# Side-chain edits in a minibinder against flagellar protein FliT

The site on FliT, a flagellar protein from an unclassified Candidatus Arthromitus, mixes greasy patches with acidic and basic side chains along its helices. A binder has to cover the nonpolar surface without stranding the charges beside it. The starting design was a 70-residue minibinder made of two helices joined by a loop.

Target sequence: MEELVYNQLKIFKDLTMRIIDAVNFEDTELVLDLMDERQIILNELDGCDKDVLIKCANDLDIIKMDLLLESLMKNKISDIYNEIKNISRERKTVQAYNNNNSSNYSAFVYEV

Starting binder sequence: QSALKRIQLLIAAFEKYLDNRIKLPRLTAPSDDEIEEIEEENKKESEEFKEMMEEVEDIMEEDDDDDDDD

Backbone model:
């Protein structure tokens, strides 16, 4: 049983490292696929002896890798969110210049 | 791939991670109270991402130029 748990957690760690790489390269569809593979392993480990799980996870540094993944994903989400807001501000600035130059954007602005 | 699709997919991936987090409580045996706290945190983070996606979709609809006039 401990050998089975160790082998499954080793695969889990490998998937986590691959997810981290995929997040860094913004291959998000690969991230989704690898998360599904992680879920399968977690389901297989459900009901295993917790003391065995803890020992194997410590030996493999699983928690540290998982925290690294969490932080990386949160940072990427925040970065893209800020990018979207920045693009919107730039578009509104350009629309203001166009209004000054062409004087014909009032109807466009008031649709909302 | 637009910024909207990038953030939608990444939030979906993080939602999968949150589901993993409830099943992988660092492979420790936290108390039932600690599990409940993780569930509440997952719910809170999921609601925050939902609000973020709604804001992003509103921003992108304003800029999407559905009128197609140009």
């Amino acid at each position: 049983m401990e050998e089975l748990v160790y082998n499954q957690l080793k695969i889990f760690k490998d998937l986590t490292m691959r997810i981290i790489d995929a997040v860094n390269f913004e291959d998000t569809e690969l991230v989704l696929d690898l998360m599904d593979e992680r879920q399968i392993i977690l389901n297989e480990l459900d009901g295993c002896d917790k003391d065995v799980l803890i020992k194997c996870a410590n030996d493999l540094d699983i928690i540290k890798m998982d925290l690294l993944l969490e932080s990386l994903m949160k940072n990427k989400i925040s970065d893209i969110y800020n990018e979207i807001k920045n693009i919107s501000r730039e578009r509104k600035t350009v629309q203001a210049y166009n209004n000054n130059n062409s004087s014909n954007y009032s109807a466009f602005v008031y649709e909302v | 791939q637009s910024a909207l699709k990038r953030i939608q997919l990444l939030i979906a991936a993080f939602e999968k991670y949150l589901d993993n987090r409830i099943k992988l409580p660092r492979l420790t045996a936290p108390s039932d109270d600690e599990i409940e706290e993780i569930e509440e945190e997952n719910k809170k983070e999921s609601e925050e991402f939902k609000e973020m996606m709604e804001e992003v979709e509103d921003i992108m609809e304003e800029d999407d130029d559905d009128d197609d006039d140009d």

All structures and binding effects described here were computed, and none was measured. Each mutant was made from the best design so far and compared with it. Edited positions always belong to the binder.

## 1. L10->V + F49->M

L10, in the first helix, lay against target K76 and I77, and F49, in the second, also touched I77. The pair of edits was predicted to be neutral and was not kept. V10 and M49 reached the same target residues as their predecessors, so other nonpolar side chains could apparently supply this packing.

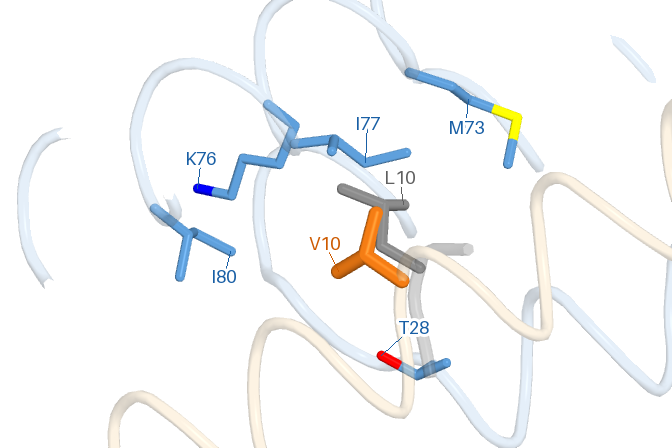
L10->V near target K76 and I77, with the old side chain in gray, the new one in orange and target residues in blue. Dashes in these pictures mark polar contacts in a single prediction; the text follows the consensus of the predictions, so the two can differ.

## 2. N20->I + F49->Y + D66->M

N20, in the first helix, hydrogen-bonded to target R38 and Q39 and touched L42. In the second helix, F49 met target I77, and D66 had no steady partner. Predicted affinity increased, and all three edits were carried forward.

I20 gave up the hydrogen bonds and packed against target F12, R38 and L42. Y49 stayed on I77, while M66 only grazed Q95. Added nonpolar contact at position 20 is a plausible cause, although no edit was tested alone.

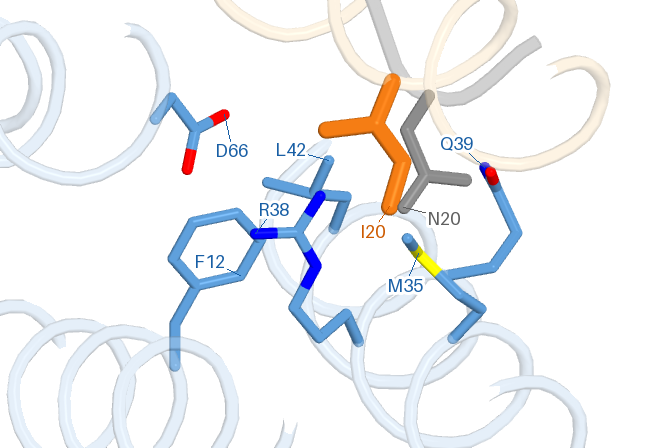
N20->I among target F12, M35, R38, Q39 and L42.

## 3. Y49->E + M52->W + D63->N

Along the second helix, Y49 touched target I77, M52 covered I77 and Y81, and D63 brushed S88 and R91. This mutant was much less likely to bind, by the model, and was discarded. It could not be placed reliably on the target, so its contacts were unknown. A carboxylate beside I77 or crowding by tryptophan could each have contributed.

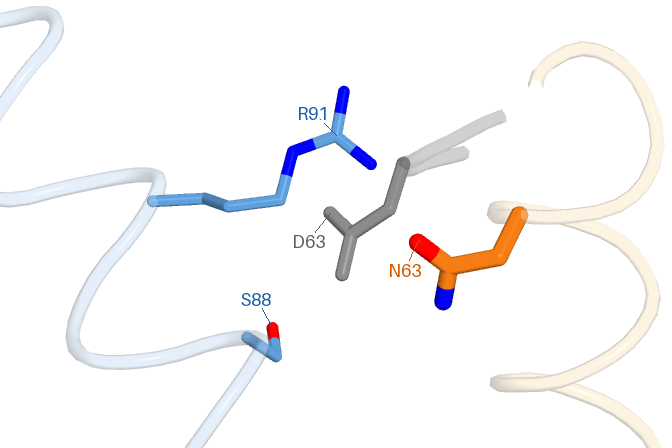
D63->N near target S88 and R91, with the mutant overlaid on the earlier design's pose.

## 4. P30->V + E55->L + M60->I

P30, in the loop, grazed target I54. In the second helix, E55 packed against and hydrogen-bonded to target Y81, and M60 lightly touched I84. The combination was computed to be unfavorable and was dropped.

V30 and I60 found no steady partners, and L55 met I84 instead of Y81. Binder A3, R6 and I7 also lost contacts along the same target helix. Losing the hydrogen bond to Y81 may have contributed, but the edits were not separated.

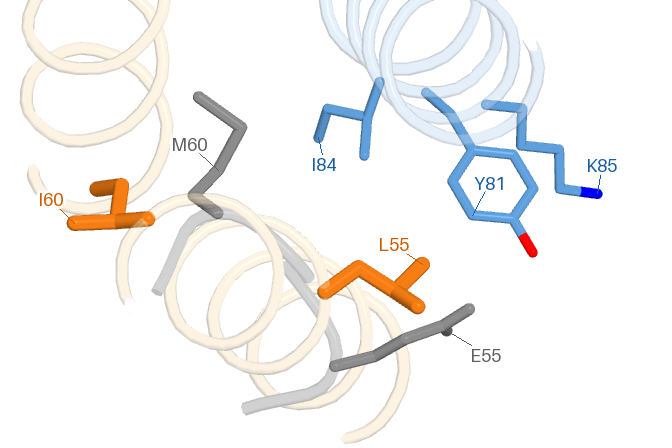
E55->L and M60->I beside target Y81, I84 and K85.

## 5. Y17->N

Y17, midway along the first helix, touched target M35, D66, E70 and M73, and hydrogen-bonded to E70 and the backbone of D66. Predicted affinity was essentially unchanged, and tyrosine stayed. N17 still met M35 and M73 and formed hydrogen bonds to R38 and D66. These polar contacts probably made up for the missing ring.

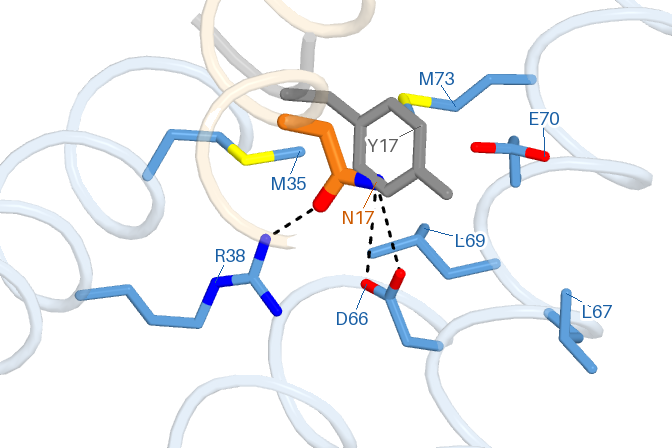
Y17->N among target M35, R38, D66, E70 and M73.

## 6. L10->M

L10, in the first helix, rested against target K76 and I77. The edit was predicted to be beneficial and joined the best design so far. M10 kept I77, left K76 and reached target V23 and T28. Its longer, flexible side chain likely fitted the space between the target helices better, whereas the shorter valine of mutant 1 had reached nothing new.

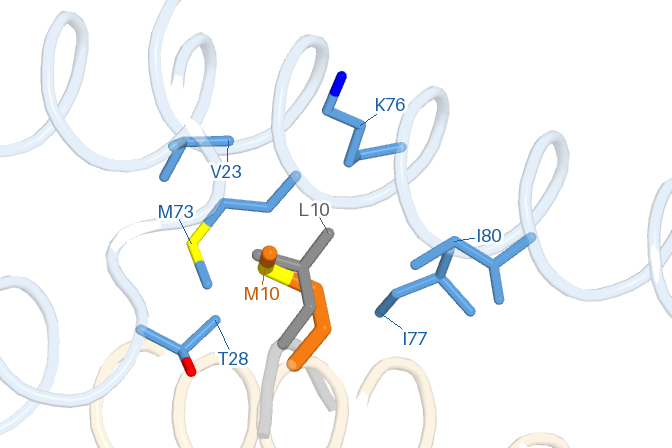
L10->M with target V23, T28, K76 and I77.

## 7. A3->V + F14->V + L24->W

In the first helix, A3 touched target I84, F14 covered M73, K74 and I77, and L24 met I62 and I63. Predicted affinity decreased sharply, and none of the edits was retained.

V3 kept I84, V14 lost K74, and W24 spread across target L9, F12, L42, A57 and I62. The broader reach of tryptophan did not rescue the mutant. Removing the ring at position 14 or crowding position 24 might explain the decline.

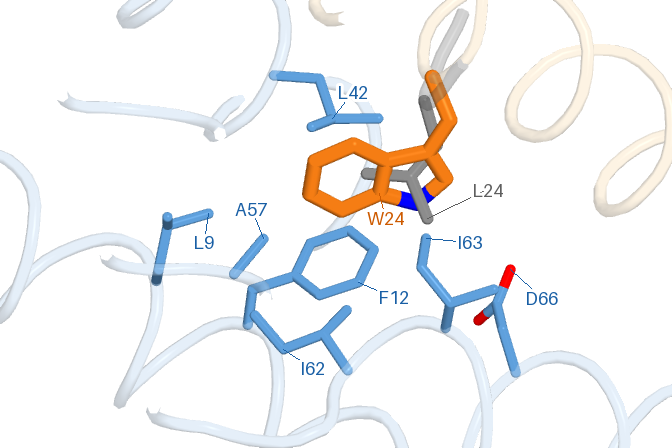
L24->W among target L9, F12, L42, A57, I62 and I63.

## 8. E41->K + M52->Q

In the second helix, E41 had no steady target contact, while M52 lay across target I77 and Y81. These edits were expected to hurt binding and were set aside. K41 formed a salt bridge with target E70 but also sat near the like charge of K74, which may have offset any gain. Q52 kept Y81 and lost I77, suggesting poorer coverage of that nonpolar patch.

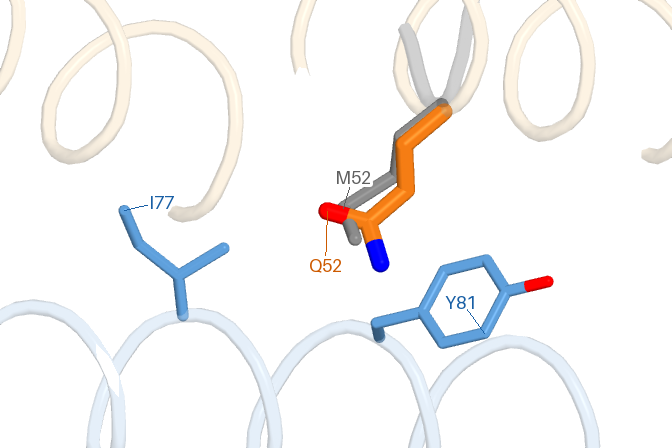
M52->Q beside target I77 and Y81.

## 9. R6->Y + Y49->E + E55->Q

R6, in the first helix, formed salt bridges with target E26 and E83 and touched I80. In the second, Y49 met target I77, and E55 hydrogen-bonded to Y81. The set was computed to be strongly unfavorable and was rejected.

No dependable binding mode emerged. Mutant 3 had shared both this result and Y49->E, which casts suspicion on a charge beside I77. However, tyrosine could not have replaced the salt bridges of R6 either, so the cause remained unresolved.

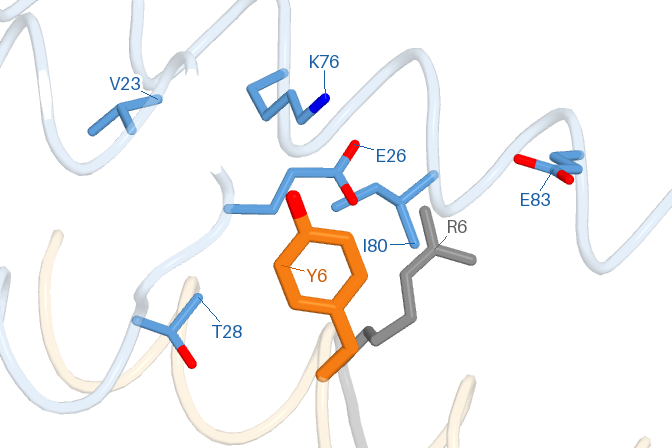
R6->Y near target E26, I80 and E83.

## 10. Y17->H

Y17, in the first helix, now touched target M35, D66, L69 and E70, with hydrogen bonds to E70 and the D66 backbone. Predicted affinity decreased, so tyrosine again stayed. H17 kept M35 and the bond to E70 but lost D66 and L69. Asparagine in mutant 5 had bonded to D66 and R38, so histidine may have suffered from giving up contacts without replacing them.

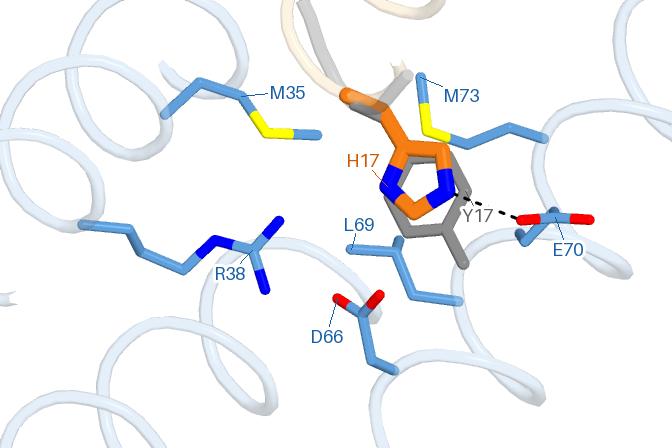
Y17->H with target M35, D66, L69 and E70.

## 11. I7->W + F14->H + M66->F

In the first helix, I7 nestled among target I77, I80, Y81 and I84, and F14 covered M73, K74 and I77. M66, in the second, grazed target K92. The mutant was predicted to be highly deleterious and was not pursued.

W7 and H14 kept their neighbors and added hydrogen bonds, to the I77 backbone and to E70 respectively, while F66 had no steady partner. Binder A3 and R6 lost packing against target I84 and I80. Tryptophan may have pushed that end of the helix outward, and histidine may have been too polar for its site.

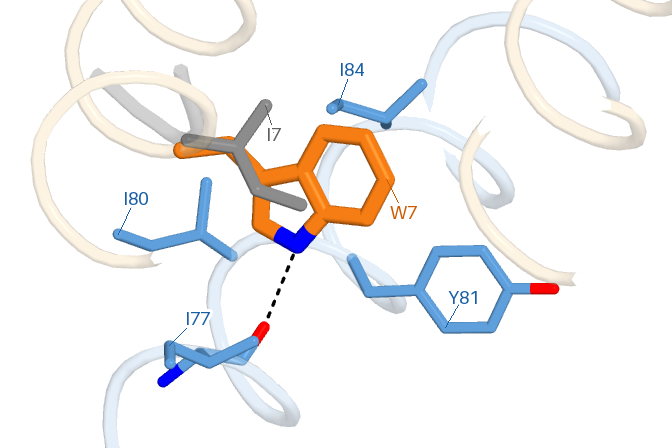
I7->W among target I77, I80, Y81 and I84.

## 12. M52->Q

M52, in the second helix, spanned target I77 and Y81. On its own, the edit was computed to be unfavorable, and methionine was retained. Q52 again lost I77, and binder Y17 lost its bond to the target D66 backbone. This edit was therefore enough to account for the decline in mutant 8. An amide of similar length was apparently a poor substitute for a nonpolar thioether.

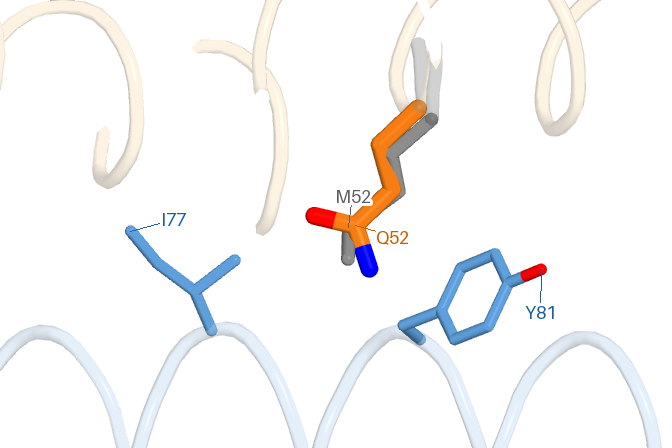
M52->Q with target I77 and Y81.

## 13. F14->H

F14, in the first helix, lay over target M73, K74 and I77. With this single edit the binder was far less likely to bind, by the model, and phenylalanine stayed.

H14 touched the same residues, so the contacts alone did not explain the drop. Burying a smaller, polar ring against methionine and isoleucine probably cost hydration and gave little in return. The edit could also account for much of the decline in mutant 11.

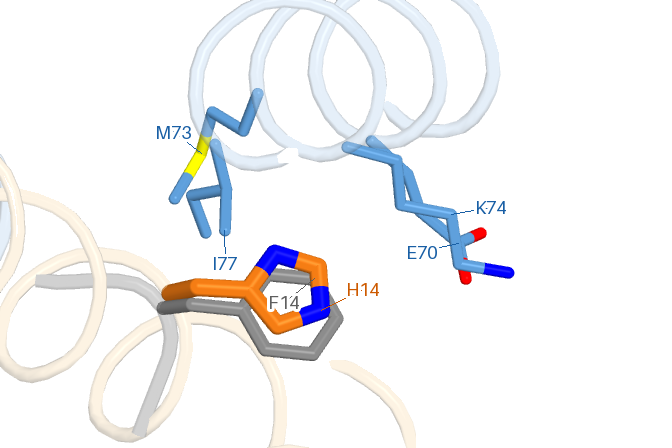
F14->H against target M73, K74 and I77.

## 14. I7->V

I7, early in the first helix, contacted target I77, I80, Y81 and I84. Predicted affinity decreased steeply, and the edit was discarded. V7, only one carbon smaller, kept I80 and I84 but no longer reached I77 or Y81. Isoleucine seems to have filled this pocket closely, with valine leaving a gap.

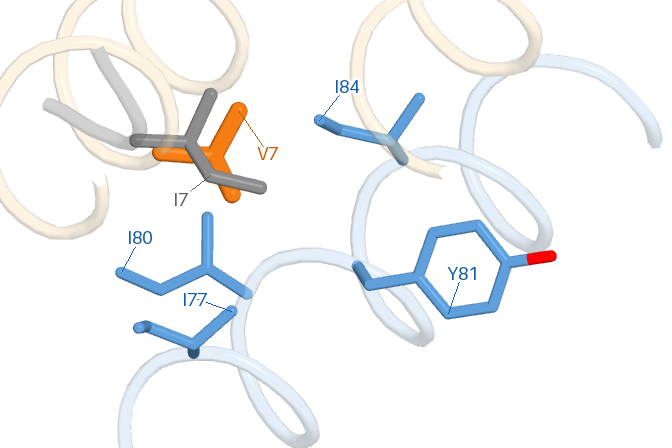
I7->V among target I77, I80, Y81 and I84.

## 15. P25->A + A29->S

P25, late in the first helix, had no steady target contact, and A29, in the loop, brushed target I54. The pair was computed to be strongly favorable, and both edits were carried forward.

A25 likewise stayed clear of the target, while S29 made a backbone hydrogen bond to target K50. Binder K23 gained a salt bridge with target D46, and both K23 and L24 gained contact with target L42, which binder I20 lost. Proline lacks the amide hydrogen needed for helical bonding, so removing it may have let the helix end settle against the target. Neither edit was tested separately.

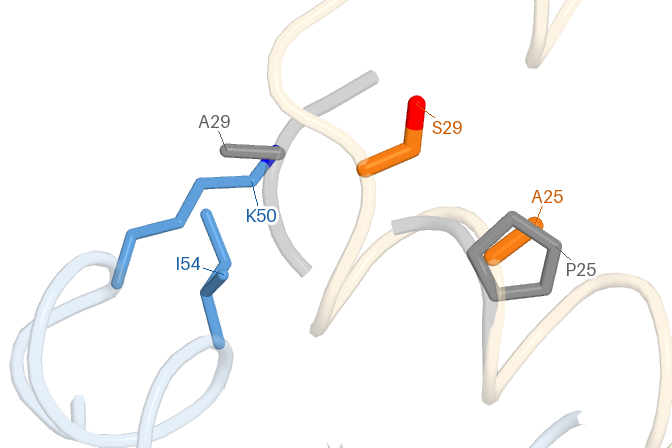
A29->S and P25->A, shown with target K50 and I54.

## 16. A13->L + Y17->H + D63->L

In the first helix, A13 touched target L32, and Y17 held its contacts with M35, D66, L69 and E70. D63, in the second, formed a salt bridge with target R91. The edits were expected neither to help nor to hurt binding overall, and were not adopted.

L13 extended to target T28 and V31, H17 bonded to E70 and touched M73, and L63 traded the salt bridge for packing against S88 and R91. Because Y17->H alone had been unfavorable, one or both leucines may have compensated.

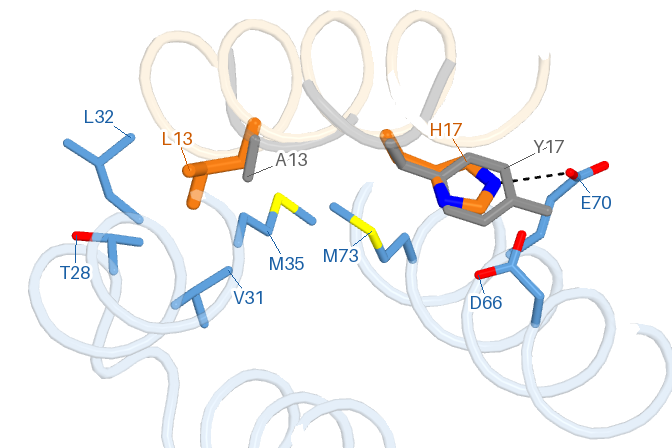
Y17->H and A13->L near target T28, V31, L32, E70 and M73.

## 17. K16->R + I20->H + L24->M

Along the first helix, K16 touched target L32 and M35 and paired with D36. I20 met target F12, M35, R38 and Q39, and L24 met F12, L42, I62 and I63. Predicted affinity stayed about level, and the best design so far was unchanged.

R16 preserved the contacts of lysine. H20 exchanged F12 for L42 and hydrogen-bonded to R38 and Q39, while M24 kept only F12. The new polar bonds may have balanced the lost packing.

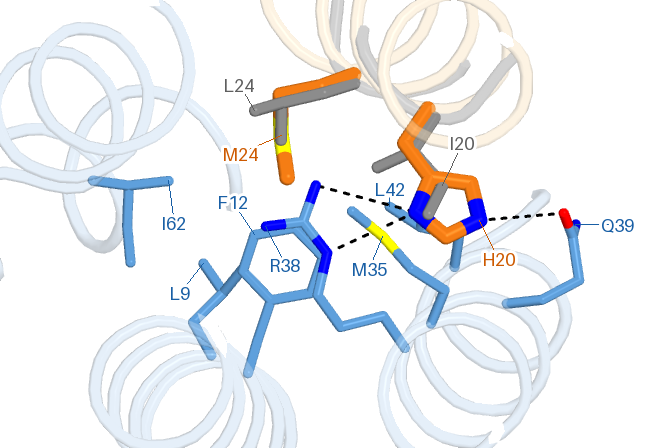
I20->H and L24->M with target F12, R38, Q39, L42 and I62.

## The final design and what FliT asks of a binder

Mutant 15 was the best design overall, carrying L10->M + N20->I + P25->A + A29->S + F49->Y + D66->M. It was much more likely to bind than the starting design, by the model, and its interface was predicted with confidence.

Final binder sequence: QSALKRIQLMIAAFEKYLDIRIKLARLTSPSDDEIEEIEEENKKESEEYKEMMEEVEDIMEEDDDMDDDD

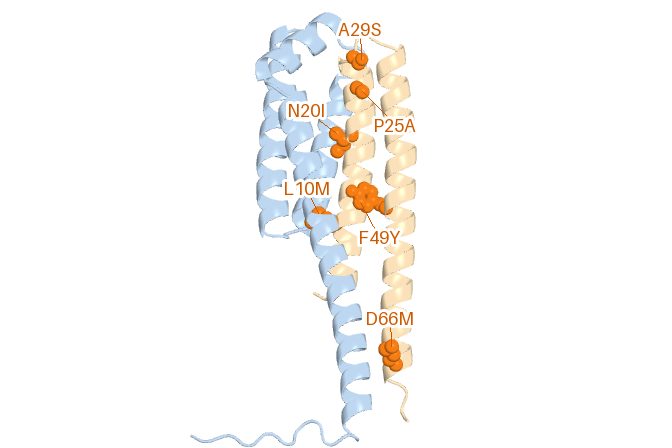
The final complex, with the target in pale blue, the binder in pale orange and side chains that differ from the start as orange spheres.

The predictions favor close nonpolar coverage of the target helix bearing M73, I77, I80, Y81 and I84. Single edits supported isoleucine at binder position 7, phenylalanine at 14 and methionine at 10 and 52, although M10 retained only its contact with target I77 in the final model. Position 17 accepted tyrosine or asparagine, both able to hydrogen-bond to target D66.

Evidence from combined edits was less direct. It favored nonpolar contact with target F12 from binder positions 20 and 24, though histidine was tolerated at 20, and an uncharged, largely nonpolar side chain at 49. It also favored alanine at 25 together with serine at 29. Salt bridges from binder R6, K16, R21 and K23 matched the target's acidic residues, but their individual worth was not tested.

The predictions argue against shortening position 7, placing polar side chains at 14 or 52, or putting histidine at 17 without other changes. More tentatively, they disfavor a negative charge at 49. Extra contacts from a bulky ring or a new salt bridge did not guarantee higher predicted affinity.